User: The target is a DUF1844 domain-containing protein from Ferrimicrobium.

Target sequence: MPAEDEKILQLQQELLNADPATIVANHAYGLFELAGLYLGATPPRLNDASLAIDAFAGMLSAIEDRLGDVGEPLQDGLRQLQAAFIQVAKLDHEPNRTPPMTPNSSASD

Starting nanobody, numbered sequentially: QVQLQESGGGLVQAGGSLRLSCAASGNIFSLFIMGWYRQAPGKEREFVAAIGLSGRAIYADSVKGRFTISRDNAKNTVYLQMNSLKPEDTAVYYCASGFGQYWGQGTQVTVSS

Folding the sequences together gives this model.
Amino acid sequence: MPAEDEKILQLQQELLNADPATIVANHAYGLFELAGLYLGATPPRLNDASLAIDAFAGMLSAIEDRLGDVGEPLQDGLRQLQAAFIQVAKLDHEPNRTPPMTPNSSASD
Amino acid sequence: QVQLQESGGGLVQAGGSLRLSCAASGNIFSLFIMGWYRQAPGKEREFVAAIGLSGRAIYADSVKGRFTISRDNAKNTVYLQMNSLKPEDTAVYYCASGFGQYWGQGTQVTVSS
Repeated sequence: MPAEDEKILQLQQELLNADPATIVANHAYGLFELAGLYLGATPPRLNDASLAIDAFAGMLSAIEDRLGDVGEPLQDGLRQLQAAFIQVAKLDHEPNRTPPMTPNSSASD
Repeated sequence: QVQLQESGGGLVQAGGSLRLSCAASGNIFSLFIMGWYRQAPGKEREFVAAIGLSGRAIYADSVKGRFTISRDNAKNTVYLQMNSLKPEDTAVYYCASGFGQYWGQGTQVTVSS
């Protein structure tokens, strides 16, 4: 038990010594990876992927300019996820022959 | 505590290929995202590529289509396959975890024209 508390304090110190932009970029990447994991599942977990993608997009919208030279690569990752989501959603929604019936106004997202 | 050790650097002709390796150890949070940066003489260190535990990757524009980052989670090892090398790729390449929270010692890559 005391050794466990020492490990926790050491991890906290490592976080405090790190550049905050680096730590935040790590969290943003976590959402990128999570979204990809859900899209690549069998079967694809589209609702879960949508949640992760939206969180990633919101995070980048708020702070991308503060992430230095990894900001643009992360934004490109978001664009790739959004494109992949659309592709996976088409395949998952289109069983073989019958086109999906989309409600008129609800396709705005 | 994180430990990162690069290998695989060297001298290569323009148009050639080289594969870098980075052996890593540490806690899961520090090894969640692994990547490569590079620094040419007189220039600032710049991002090259990063990869997460799932194998998804992001790349700097300057290396897209030529470099591929990969990882072997069982070995805690990250690789950078560098193809179609150009003299402008000459740099010390650093393995990094957490977008530069921890760094290796670097390995020299020299691309001759």

Expert: Every structure and binding outcome here comes from computation, and none from measurement.

User: The first step is I33P/G98K/F99N. The binder's Ile33 touches target Asn26 and Tyr29, Gly98's backbone hydrogen-bonds to Asn26, and Phe99 contacts Thr22, Ala25, Asn26, Tyr29 and Val70. Is affinity likely to rise or fall?

Expert: It likely falls, and the predicted placement becomes unreliable. Losing Phe99's ring could leave that patch poorly covered, though any of the three replacements may be responsible.

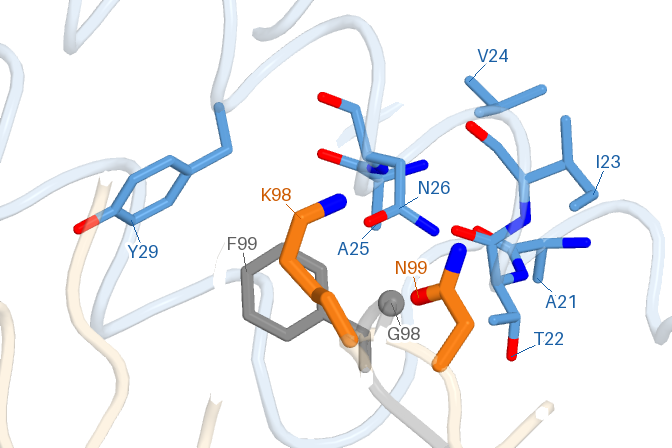
F99N and G98K, overlaid on the earlier pose near target Thr22, Asn26 and Tyr29, with old side chains gray, new ones orange and target residues blue. Here and below, any dashes link polar atoms that lie close in one sampled model; the text counts only contacts that most of the models share.

User: Is R56I/F99V likely to harm binding? Besides changing Phe99, it replaces CDR2's Arg56, which touches target Phe32 and Gly36 and hydrogen-bonds to Tyr29 and Gly36.

Expert: Yes, it is likely harmful. The binder's position is uncertain. Valine may be too short to stand in for phenylalanine, but its effect isn't isolated.

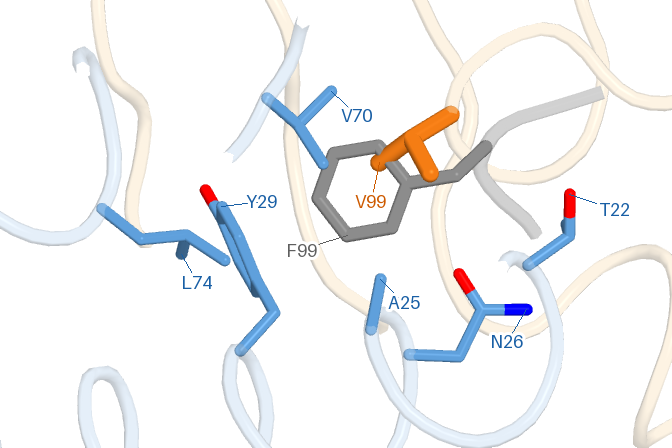
F99V beside target Ala25, Asn26, Tyr29 and Val70.

User: Is I33H/I51T/R56L neutral? Ile33 and Arg56 have the contacts just described, and Ile51 grazes target Tyr29.

Expert: No, it is predicted to be beneficial and becomes the best design so far. His33 rests on target Tyr29, Thr51 still grazes it, and Leu56 lies against Phe32. Arg56's hydrogen bonds disappear, as does one from binder Tyr102 to target Glu14. Leucine may suit the nonpolar Phe32 better than arginine, but the replacements share the credit.

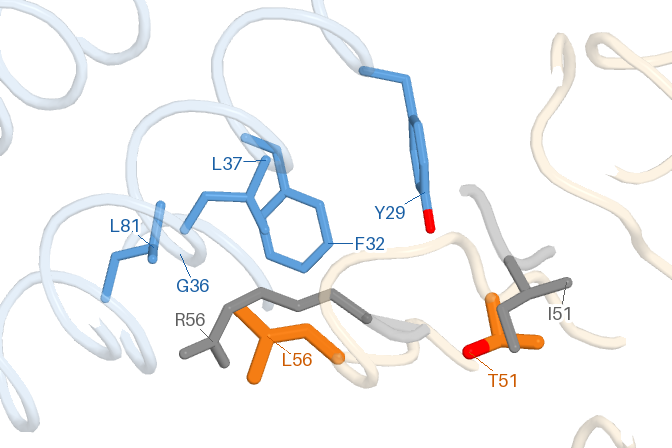
R56L and I51T near target Tyr29, Phe32 and Gly36.

User: Would Y59E, on top of those three, compromise the binder's hold? Tyr59 only brushes target Pro73.

Expert: Yes, it would likely compromise it. Glu59 also brushes Pro73, while binder His33 and Leu56 gain hydrogen bonds to target Asn26 and Tyr29, so contacts don't explain the loss. Added negative charge may sit poorly against this acidic target.

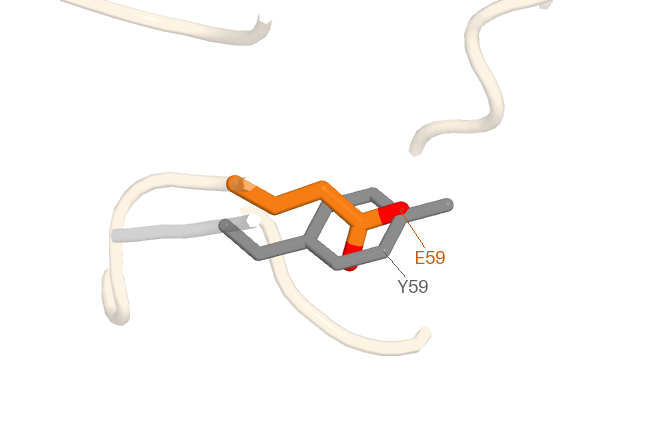
Y59E, with no target residue close enough to draw.

User: Does F99M improve or worsen binding? CDR3's Phe99 currently lies against target Ala25, Asn26, Tyr29 and Val70.

Expert: The prediction is that it worsens it. Methionine reaches the same residues, and binder residues 33, 56 and 102 gain hydrogen bonds, but Gly98 loses its bond to target Asn26. A flat, rigid ring probably fills this site better than a flexible chain.

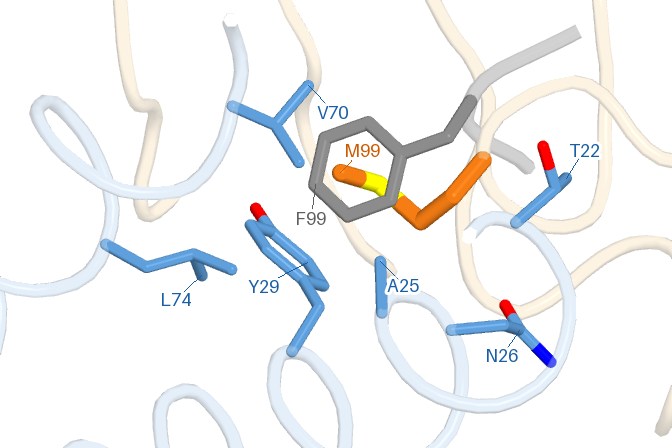
F99M among target Ala25, Asn26, Tyr29 and Val70.

User: Assess whether L53T/S54N/G98Y gains or loses affinity. Leu53 and Ser54 hydrogen-bond to target Glu33, Ser54 also touches Leu37, and Gly98 bonds to Asn26.

Expert: It likely loses a great deal, and no dependable arrangement emerges. Larger side chains at 54 and 98 could crowd two hydrogen-bonding sites at once.

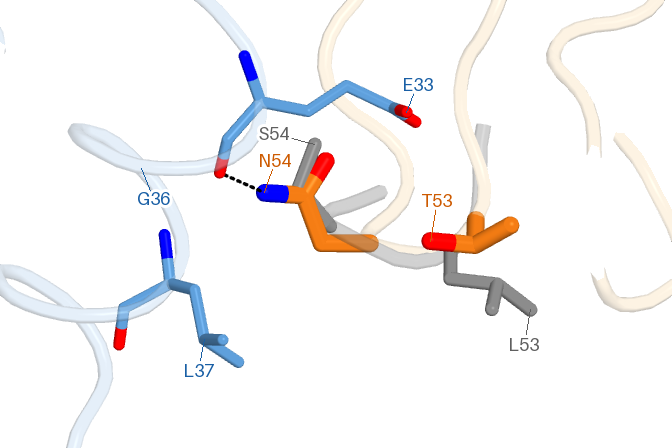
S54N and L53T near target Glu33 and Leu37.

User: Is S54T/A57L likely to be harmful? Ser54 engages target Glu33 through both backbone and side chain, while Ala57 skims Phe32 and Gln80.

Expert: Yes, likely very harmful. The model cannot place the binder with confidence. Threonine keeps the hydroxyl, so its extra methyl or leucine's bulk may be the problem.

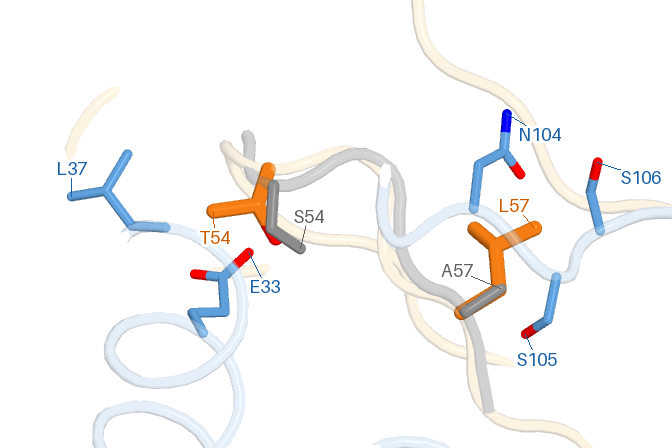
S54T and A57L with target Glu33 and Leu37.

User: Is G98D/F99D/Q101G a neutral change? Gly98 bonds to target Asn26, Phe99 covers the patch around Tyr29, and Gln101 lightly touches Ile23 and Asn26.

Expert: No, it is predicted to be strongly detrimental, with the binding geometry unresolved. Burying two carboxylates on a largely uncharged patch would probably be costly.

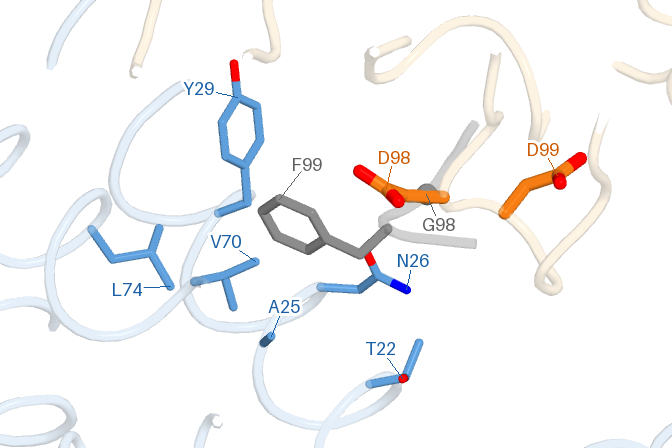
F99D and G98D, overlaid on the earlier pose near target Asn26, Tyr29 and Val70.

User: Would G52S/S54D compromise the hold? Gly52's backbone bonds to target Tyr29, and Ser54 bonds to Glu33.

Expert: Yes, likely severely. New contacts can't be read reliably, but aspartate could repel Glu33, and serine may not fit where glycine does.

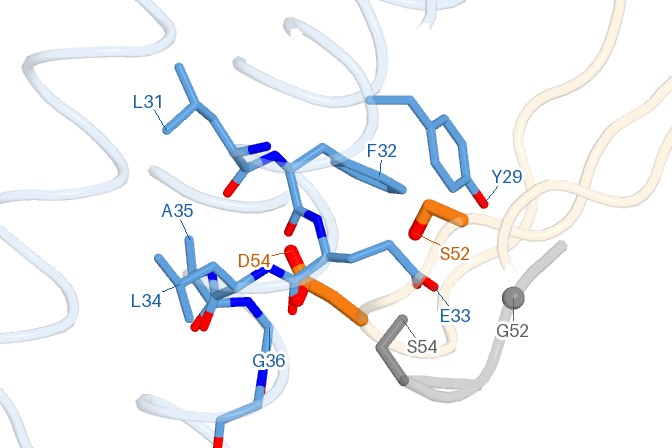
S54D and G52S, overlaid on the earlier pose near target Tyr29 and Glu33.

User: Can you tell whether G52N/I58E/F99L improves or worsens binding? Gly52 and Phe99 both meet target Tyr29, and Ile58 nestles among Tyr29, Phe32, Pro73 and Leu74.

Expert: It is expected to worsen it greatly, leaving the docking uncertain. A charge in Ile58's hydrophobic site is a plausible cause, though all three replacements alter contacts with Tyr29.

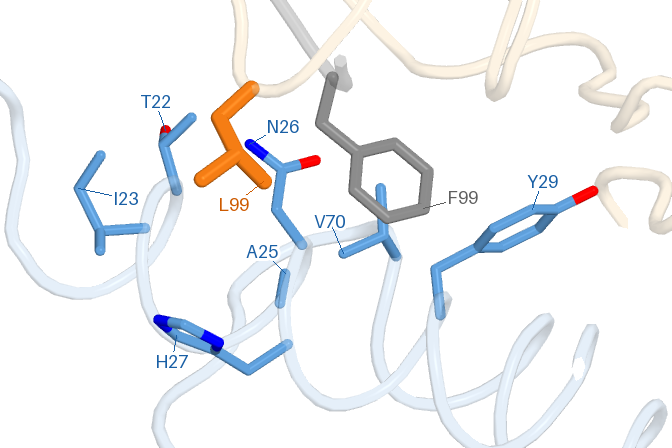
F99L, overlaid on the earlier pose near target Ala25, Asn26 and Tyr29.

User: Does L53M/Y59N/F99L gain or lose affinity? Leu53's backbone bonds to target Glu33, Tyr59 brushes Pro73, and Phe99 covers Ala25, Asn26, Tyr29 and Val70.

Expert: It likely loses heavily, with no trustworthy placement. Positions 59 and 99 each fare worse when changed alone, so losing either aromatic ring could contribute.

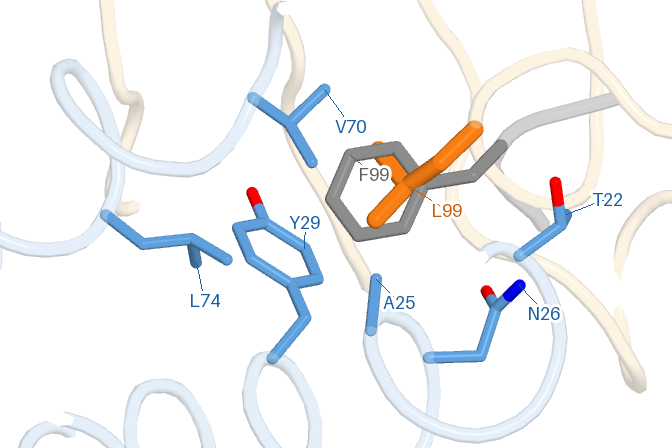
F99L beside target Asn26, Tyr29 and Val70.

User: Is H33F/G98S likely to hurt? The binder's His33 rests on target Tyr29, and Gly98 bonds to Asn26.

Expert: Yes, likely a lot. The modelled complex is too uncertain to show contacts. Position 98 may have no room for a side chain, or phenylalanine may crowd Tyr29.

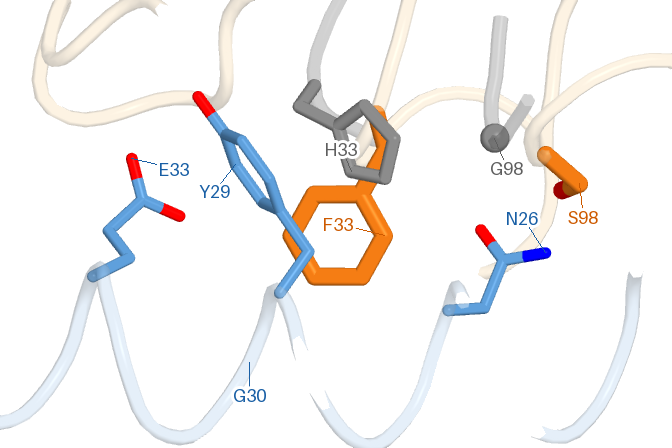
H33F and G98S near target Asn26 and Tyr29.

User: Is H33Y/L53I/A57T neutral? His33 touches target Tyr29, Leu53 bonds to Glu33, and Ala57 skims Phe32 and Gln80.

Expert: No, it is predicted to be detrimental. Tyr33 touches target Asn26 and Tyr29, Ile53 keeps the backbone bond, Thr57 grazes Tyr29 and Phe32, and Leu56 gains a backbone bond to Tyr29. Those contacts offer no clear explanation.

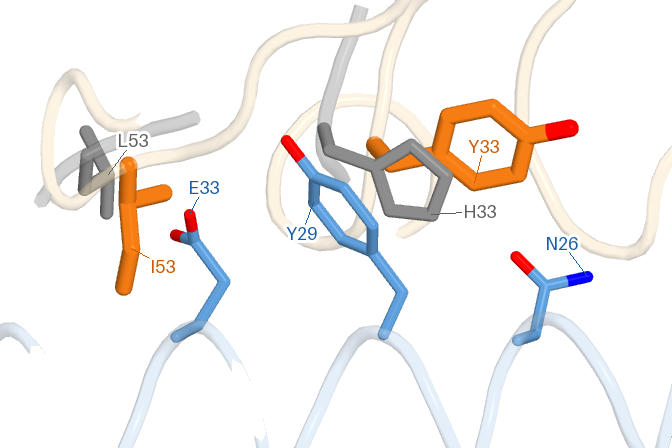
H33Y and L53I with target Asn26, Tyr29 and Glu33.

User: Would L53I alone compromise the hold? Leu53 meets target Glu33 through its backbone.

Expert: That is unlikely; the hold probably tightens, making this the best design so far. The backbone bond remains, and binder His33 gains a hydrogen bond to target Asn26. Isoleucine's branching near the backbone may steady CDR2. This also points to H33Y or A57T for the previous loss.

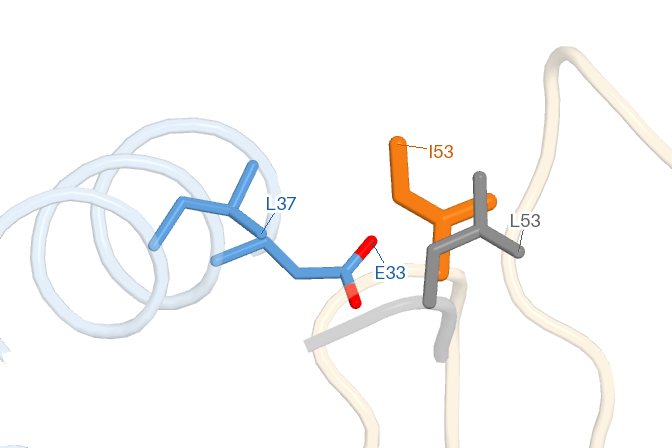
L53I near target Glu33 and Leu37.

User: With Ile53 kept, does S30R improve or worsen binding? CDR1's Ser30 has no persistent target contact.

Expert: Neither; it looks neutral in the predictions and isn't carried forward. Arginine also finds no lasting partner, so its charge probably contributes little.

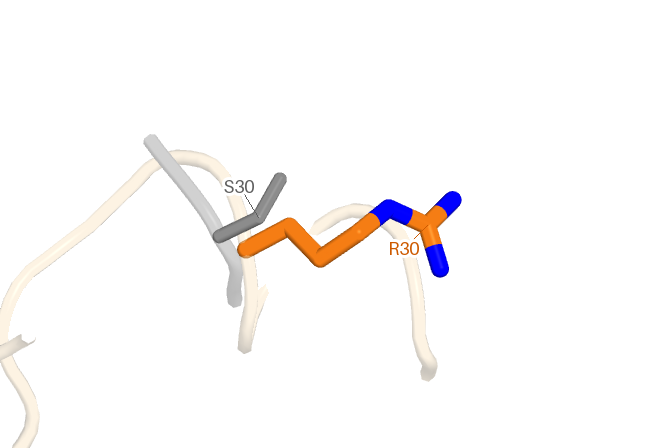
S30R, with no target residue near enough to show.

User: Assess whether H33I/G55N gains or loses affinity. His33 now bonds to target Asn26 and touches Tyr29, while Gly55 grazes Glu33.

Expert: It likely gains, and both replacements are kept. Ile33 touches both residues without the hydrogen bond, and Asn55 makes no lasting contact. Binder Phe47 adds contact with target Asp69 and Phe99 bonds to Thr22, while Ser54 loses touch with Leu37. Better nonpolar fit or a changed loop shape could explain it, but neither replacement is isolated.

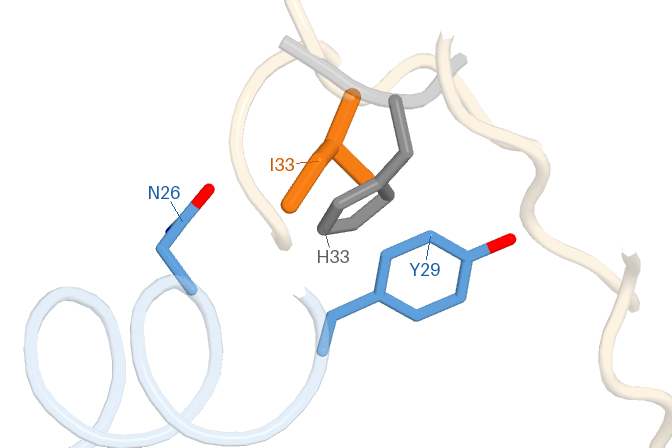
H33I beside target Asn26 and Tyr29.

User: Which design is best overall, and what does this target want?

Expert: The best carries I51T/L53I/G55N/R56L, with position 33 back to isoleucine. It is predicted to bind far better than the start, with moderate confidence in the interface.

Final sequence: QVQLQESGGGLVQAGGSLRLSCAASGNIFSLFIMGWYRQAPGKEREFVAATGISNLAIYADSVKGRFTISRDNAKNTVYLQMNSLKPEDTAVYYCASGFGQYWGQGTQVTVSS

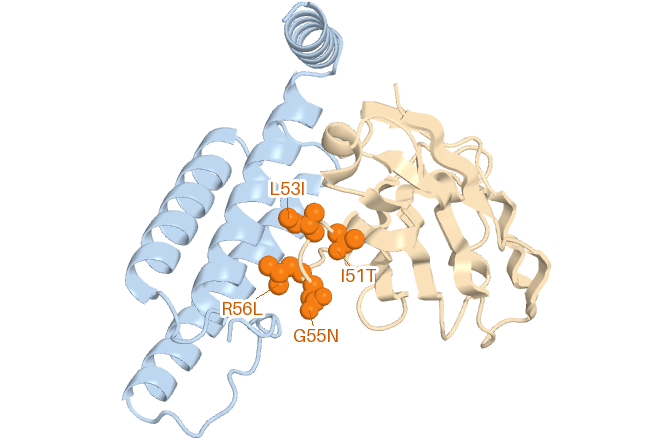
The final complex, with the target pale blue, the binder pale orange and side chains that differ from the start as orange spheres.

The predictions favor hydrophobic side chains around the target's Tyr29 and Phe32: binder Ile33, Leu56, Ile58 and especially Phe99, where even methionine falls short. They favor glycine at 52 and 98, making backbone bonds to target Tyr29 and Asn26, and Ile53 with the small, polar Ser54 at target Glu33.

The unchanged Phe47 covers target Asp69, Val70 and Pro73, Lys64 forms a salt bridge with Asp76, and Tyr102 bonds to Glu14. Binder Asp61 sits near target Glu72, a possible repulsion that remains untested.

The predictions argue against replacing Phe99 or Tyr59. More tentatively, since these changes come only in combinations, they disfavor extra bulk at 52, 54, 57 and 98, phenylalanine or tyrosine at 33, and acidic side chains facing Glu33 or the hydrophobic patch.